The surface that this nanobody covered on SphR, an alkaline phosphatase synthesis transcriptional regulatory protein from Bacillota, was built from helices, a loop and nearby strands. It mixed aromatic and other nonpolar side chains with polar and charged ones. All structures and outcomes described here were computed, and none reflects a measured affinity.

The target sequence was: MVEDSFNYPVLKHGKLVIDLKCRRVTIDDKKIDLSTREFNLLYFLVKHPGWVFTYDELYRFVWGEEPVNCKNSVMCCISQVRKKIELNSRYPKYIHTVRDIGYKFELLPGE

The starting nanobody was: QVQLVESGGGVVQPGRSLRLSCAASGFKSDSFPMGWYRQAPGKQRELVAMISSNGSYTNYADSVKGRFTISRDNSKNTMYLQMNSLKPEDTAVYYCAKPEWYGQVLDIYWGQGTQVTVSS

Backbone model:
């Protein structure tokens, strides 16, 4: 892709497609209904493949507030996203837990 | 105004070491995770290492594990990449990076890069 210089990129990772302009997520061309917060959390992770974000970092970037007792809020939101995008949340394909740290989006080789 | 300025690149022989620095300004660096990417000629830019905002967690690409060490000194707004046992395949432009909001769009903010060349 020449650049994400345009305001509203479309992200593709395997069968997962995220269109920021339409705030639309599809997997294998099936639309996935996410809340605003769930969408923002997913988009944030997918935009930074391979990065591990702590609970506090995710809260700051996605909730837009300084993190105070935020771990459960982040975990709950991640759980809801996983239920909607993972075939089996115990064996995630997209969002991975880094125990006691936070989460990452894992980019498959060759994607 | 956000600035990331890389330094410490150069030409070295295989097996030698280099230490890269990334001087950050225009933001509170202790509020952001940061990372190093590299781009070799003809290849896509790849994540080499990342470090959490407070420095407590690091992660590395498999190709550099055990040889590279990322660190940060938040009192100096500076991130480092210690590169030991350099190999010719480490030759690339190395970029300091952080996540950044551009209005509603989240993207990566890049420094200008510093060249690392490993050759005999």
């Amino acid at each position: 892709m020449v650049e994400d210089s345009f305001n509203y990129p479309v992200l593709k990772h395997g069968k997962l497609v995220i269109d920021l302009k339409c705030r639309r997520v599809t997997i294998d061309d099936k639309k996935i209904d996410l809340s605003t917060r769930e969408f923002n959390l997913l988009y944030f992770l997918v935009k930074h493949p391979g990065w591990v974000f702590t609970y506090d970092e995710l809260y700051r970037f996605v909730w837009g507030e300084e993190p105070v007792n935020c771990k459960n809020s982040v975990m709950c939101c991640i759980s809801q996203v996983r239920k909607k995008i993972e075939l089996n949340s115990r064996y995630p394909k997209y969002i991975h837990t880094v125990r006691d740290i936070g989460y990452k989006f894992e980019l498959l080789p060759g994607e | 105004q956000v600035q990331l300025v890389e330094s410490g690149g150069g030409v070295v022989q295989p097996g030698r070491s280099l230490r890269l620095s990334c001087a950050a300004s225009g933001f509170k660096s202790d509020s952001f995770p940061m990372g190093w990417y590299r781009q070799a000629p003809g290849k896509q830019r790849e994540l080499v290492a990342m470090i959490s905002s407070n420095g407590s967690y690091t992660n590395y690409a498999d190709s550099v594990k055990g040889r590279f060490t990322i660190s940060r000194d938040n009192s100096k707004n500076t991130m480092y990449l210690q590169m030991n046992s350099l190999k010719p395949e480490d030759t690339a432009v190395y970029y300091c990076a952080k996540p950044e909001w551009y209005g509603q769009v989240l993207d990566i903010y890049w420094g200008q890069g510093t060249q690392v060349t490993v050759s005999s």

Residues are numbered sequentially along each chain, with no antibody numbering scheme. Every swap was made in the binder, and each variant was built from and compared with the working design, the best one up to that point.

The first variant combined P33→L in CDR1 with D107→N in CDR3, and was predicted to impair binding severely. Binder P33 had nestled against target W51, F53, E57 and F61, while binder D107 had formed a salt bridge with target K47. Leucine is bulkier than proline and restrains the backbone less, and asparagine lacks aspartate's charge. The variant could not be placed reliably on the target, and either swap could have been responsible.

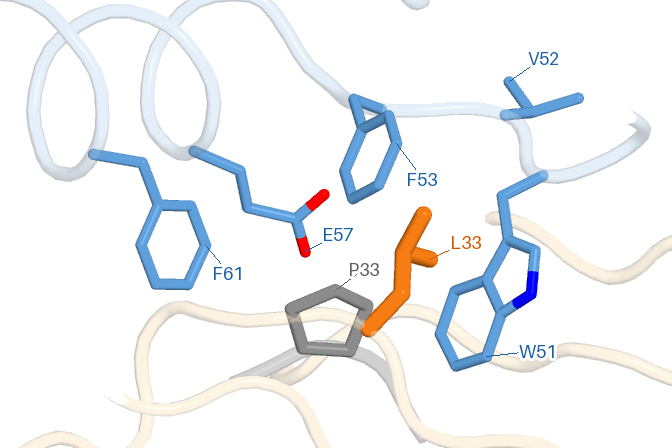
P33→L laid onto the earlier design's pose near target W51, F53, E57 and F61, with the old side chain gray, the new one orange and target residues blue. The close-ups each come from a single predicted structure, whose polar contacts are dashed; a bond that most other predictions lack is treated as absent in the text.

Pairing S31→D in CDR1 with Y57→R in CDR2 made the modelled interaction much weaker. Binder S31 had only grazed target R60 and F61, whereas binder Y57 had covered target V52, V98 and I101. No dependable binding pose emerged. A charged arginine would plausibly suit that nonpolar patch poorly, although its effect could not be separated from that of the aspartate.

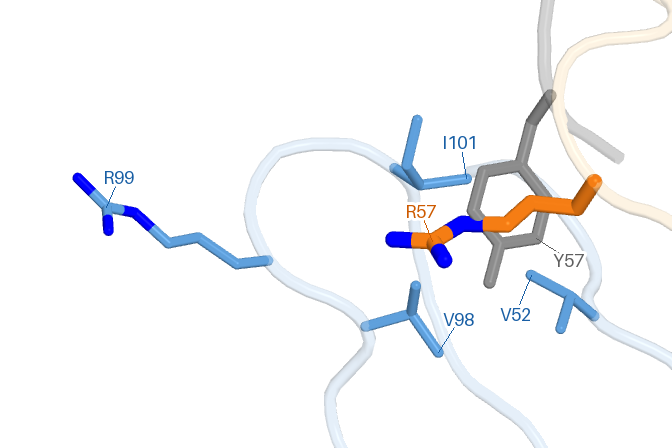
Y57→R beside target V52, V98, R99 and I101.

With P33→E in CDR1 and M50→W in CDR2, the nanobody was far less likely to bind, by the model. Both original residues had leaned on target W51, and the methionine had also reached target V52. The variant's position on the target was uncertain. A charge placed among aromatic rings and near target E57 may have been costly, as may the bulk of tryptophan.

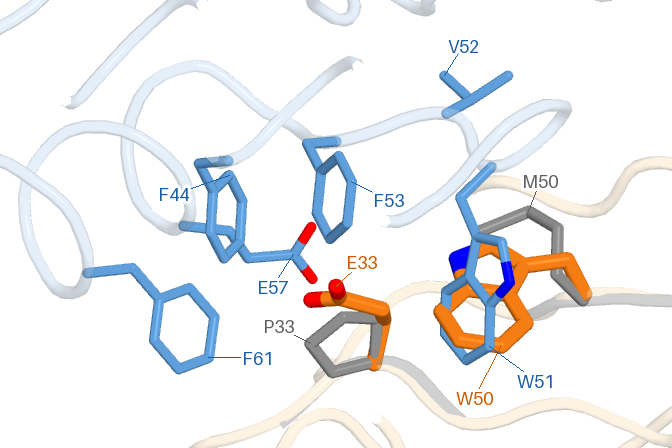
P33→E and M50→W laid onto the earlier design's pose, near target W51, V52, F53, E57 and F61.

The CDR3 swaps L106→F and D107→E were together expected to enhance affinity. Binder L106 had rested against target Y43, F44 and H48; the phenylalanine kept Y43 and F44 and met K47 in place of H48. The glutamate only brushed target K47 and H48, without the aspartate's salt bridge. An aromatic ring may have fitted its aromatic neighbours better, but neither swap was tested alone. Both entered the working design.

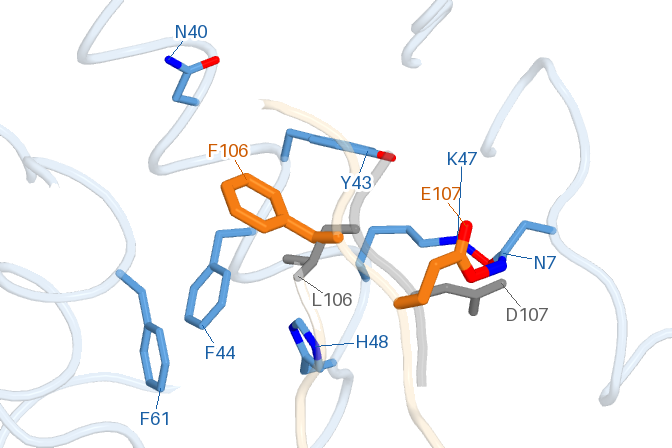
L106→F and D107→E with target Y43, F44, K47 and H48.

F32→L, in CDR1, was far inferior by the score. The binder's phenylalanine had lain against target F61, and with leucine there was no trustworthy pose to inspect. Since both side chains are hydrophobic, the result suggested that the ring's size or flat shape mattered, either for meeting the target or for supporting the loop.

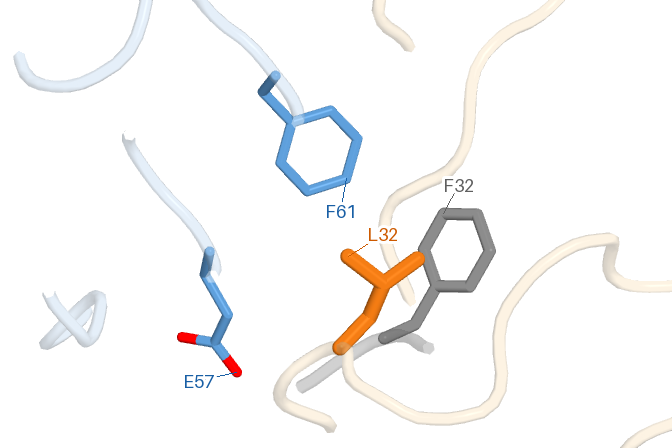
F32→L near target E57 and F61.

In CDR2, S52→T was predicted to improve binding greatly. The serine had scarcely reached target T54 and E57, whereas the threonine settled against T54. Threonine retains the hydroxyl and adds a methyl group, which probably filled a small gap at the interface. The swap was carried forward.

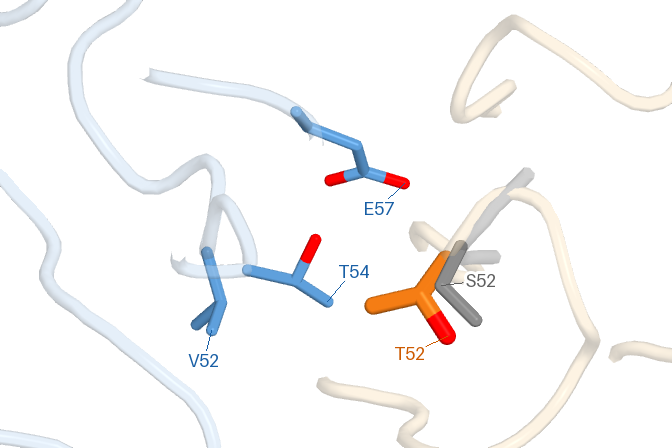
S52→T beside target V52, T54 and E57.

At the same position, T52→H was expected to reduce affinity sharply. Histidine still touched target T54 and added a hydrogen bond to target E57, but the binder shifted. Its F32 lost target F61, and its P33 lost target F53 and F61. Binder F106 picked up target H48 and F53, while binder D62 came close to the like charge of target E106. The site apparently had room for a methyl group but could not take a ring without disturbing CDR1, so threonine stayed.

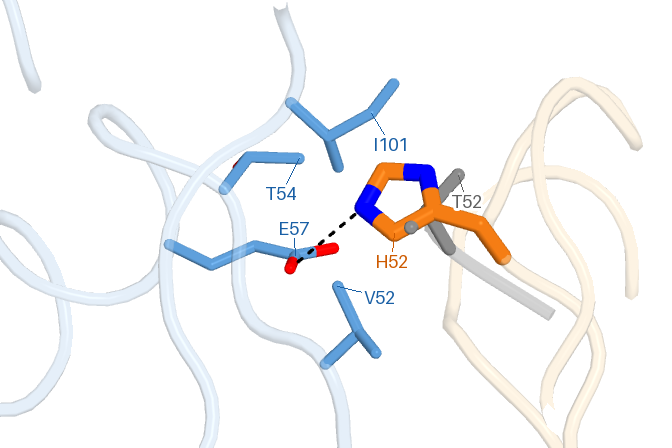
T52→H with target V52, T54, E57 and I101.

The modelled interaction got stronger with W101→I in CDR3. Despite its size, the tryptophan had made only glancing contact with target F61, while isoleucine fitted against both F44 and F61 of the target. Nearby, binder Q104 reached target N40, and binder F106 gave up target K47 but gained a backbone hydrogen bond to target Y43. The compact side chain seemed to let the loop sit more snugly, and it joined the working design.

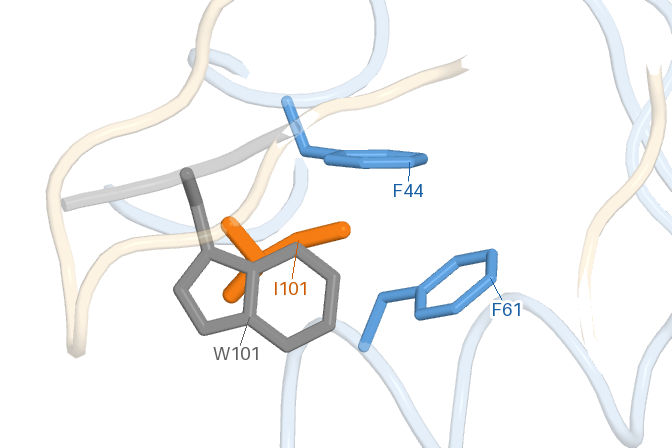
W101→I next to target F44 and F61.

P99→L, also in CDR3, left the nanobody much less likely to bind, by the model. Leucine touched the same target residues as proline had: F44, H48, W51 and F53. The losses lay further along the loop, where binder I101 left target F44, and binder F106 lost both target N40 and its backbone hydrogen bond to target Y43. Proline's rigid ring had probably helped hold those residues in position.

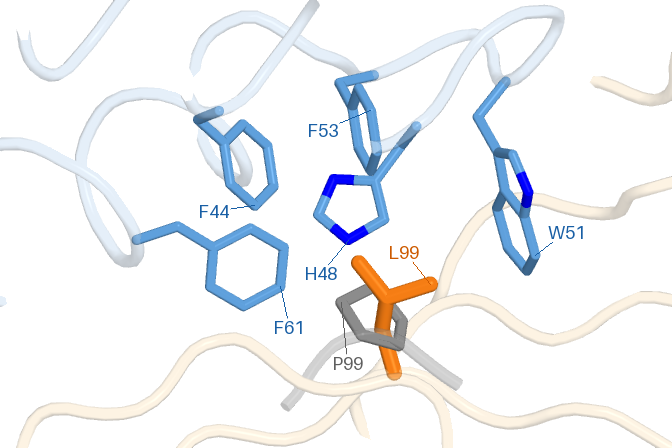
P99→L among target F44, H48, W51 and F53.

The variant carrying G35→I in CDR1 was inferior by the score. Glycine had hardly touched target W51, and isoleucine made direct contact with it. However, the binder's framework residue L47 came away from target G50 and W51, and binder I101 lost target F44. The space left by glycine may have been what allowed the surrounding residues to close around the tryptophan.

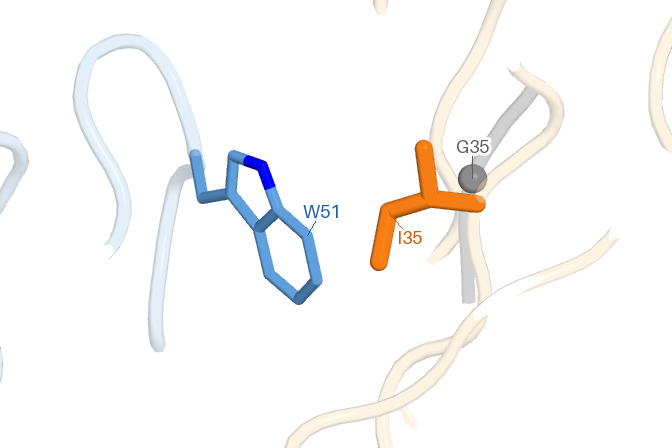
G35→I beside target W51.

Y57→H in CDR2 left predicted binding about the same. Histidine covered target V52, V98 and I101 just as tyrosine had, suggesting that a smaller flat ring could serve this patch and that the tyrosine hydroxyl was dispensable. With no clear gain, the working design kept tyrosine.

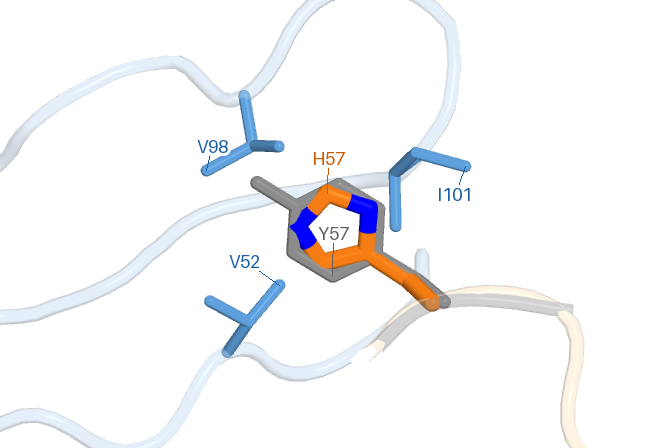
Y57→H with target V52, V98 and I101.

Expected affinity was essentially unchanged by S53→H, another CDR2 swap. Both serine and histidine lay against target E57 and hydrogen-bonded to it, including through the backbone. Unlike binder position 52, this one appeared to have room for a ring, but the larger side chain found no new partner and was not kept.

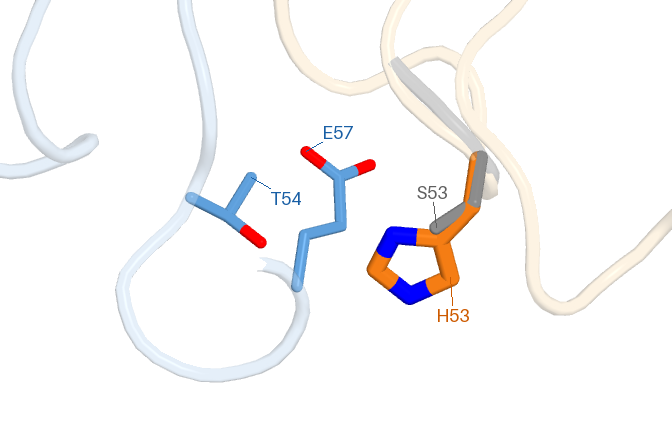
S53→H near target T54 and E57.

S31→N in CDR1 came out roughly level with the working design by the score. The serine by then rested against target R60, and asparagine preserved that contact while adding a hydrogen bond. Such a bond may bring little when it merely replaces bonds that both partners could make with water. Serine remained.

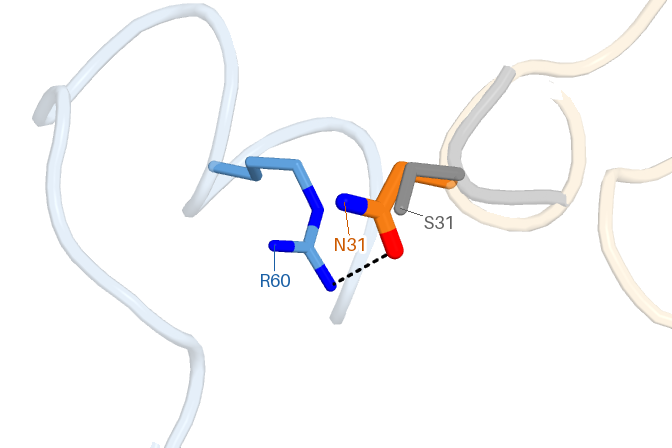
S31→N beside target R60.

The CDR3 swap V105→P was predicted to impair binding. Valine had only skimmed target Y43, whereas the proline's backbone accepted a hydrogen bond from target K47. Binder Q104 moved from target N40 to L20, and binder F106 regained target K47, but binder P99 and I101 both lost target F44. Proline's backbone constraint probably reshaped the loop, trading useful hydrophobic packing for less valuable contacts.

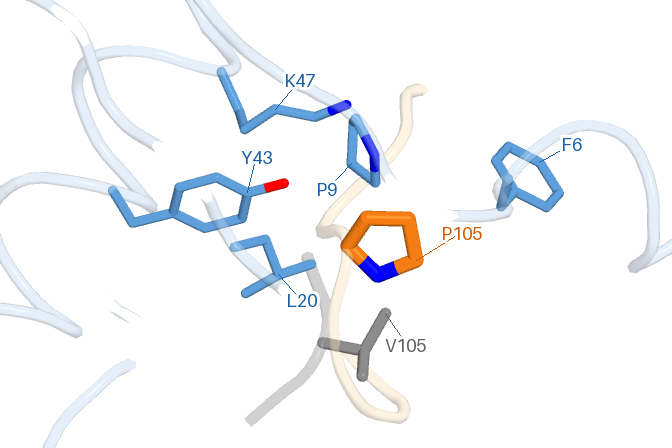
V105→P with target F6, P9, L20, Y43 and K47.

When G35→P in CDR1 was combined with E107→R in CDR3, the modelled interaction became far weaker. In the working design at this stage, binder E107 formed a salt bridge with target K47 and a backbone hydrogen bond to target H48; arginine lay against target F6 instead. Proline pressed on target W51, which glycine had hardly reached, while binder L47 lost that tryptophan and binder P99 lost target H48 and F53. Charge reversal and crowding were both plausible causes, and this variant could not distinguish them.

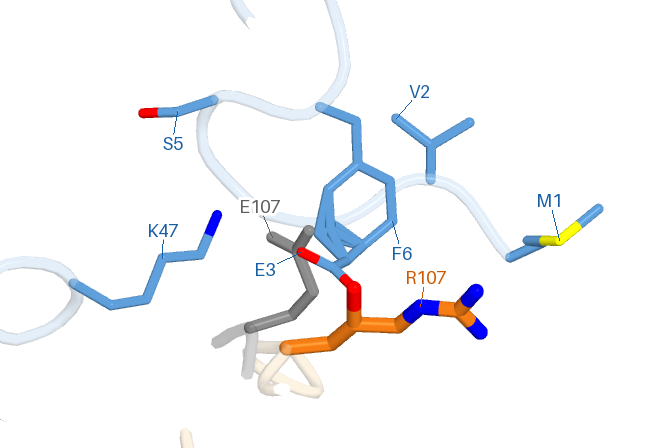
E107→R near target E3, S5, F6 and K47.

With K98→R in CDR3, the nanobody was about as likely to bind as before, by the model. Lysine and arginine each made only marginal contact with target W51. Exchanging one long, positive side chain for another evidently mattered little at so lightly engaged a position, and lysine was retained.

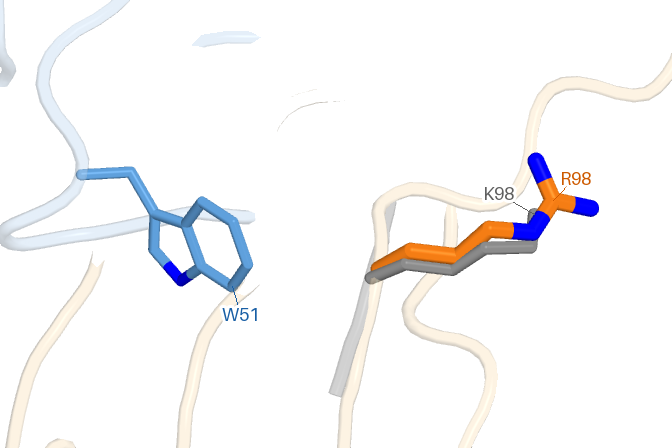
K98→R with target W51.

F106→G in CDR3 was expected to reduce affinity. Phenylalanine had sat against target N40, Y43 and F44, with a backbone hydrogen bond to Y43, while glycine merely brushed target K47 and H48. Binder P99 also lost target F44, and binder Q104 lost target N40. Removing the side chain took away a broad hydrophobic surface and probably loosened the loop, so phenylalanine stayed.

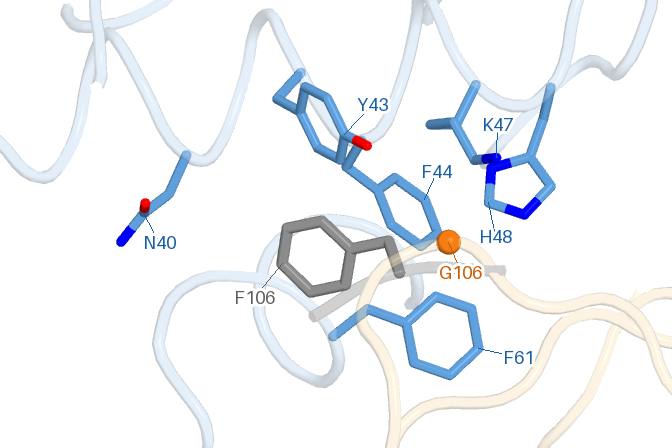
F106→G among target N40, Y43, F44, K47 and H48.

The best design overall carried S52→T, W101→I, L106→F and D107→E. It was far superior to the starting nanobody by the score, and its interface was predicted with confidence.

Its sequence was: QVQLVESGGGVVQPGRSLRLSCAASGFKSDSFPMGWYRQAPGKQRELVAMITSNGSYTNYADSVKGRFTISRDNSKNTMYLQMNSLKPEDTAVYYCAKPEIYGQVFEIYWGQGTQVTVSS

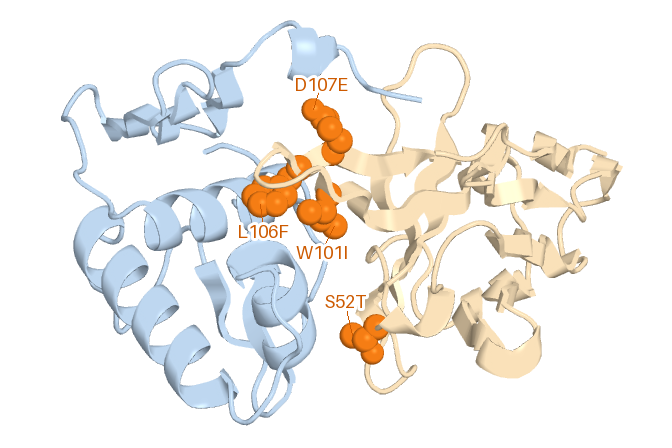
The whole final complex, with the target pale blue, the binder pale orange and the side chains that differ from the start shown as orange spheres.

Taken together, the predictions favored a binder that fitted closely around the target's aromatic residues. Target W51 was surrounded by binder P33, Y37, L47, M50 and P99, with Y37 supplying a hydrogen bond and G35 apparently leaving the necessary room. Target Y43, F44 and F61 were best served by hydrophobic side chains of suitable shape: phenylalanine at binder positions 32 and 106, and a compact isoleucine at 101. In CDR2, the favored choices were threonine at 52 against target T54, a hydrogen-bonding residue at 53 for target E57, and a flat ring at 57 over target V52, V98 and I101. An acidic residue at binder position 107 complemented target K47, although its contribution was never isolated.

The predictions argued against bulk at binder position 35, a ring at 52, leucine at 32 or 99, proline at 105 and loss of the side chain at 106. Replacing binder P33, or placing arginine at 57 or 107, also looked risky, though only on the evidence of paired swaps. Above all, they favored added contacts that preserved the binder's packing around target F44, W51 and F61.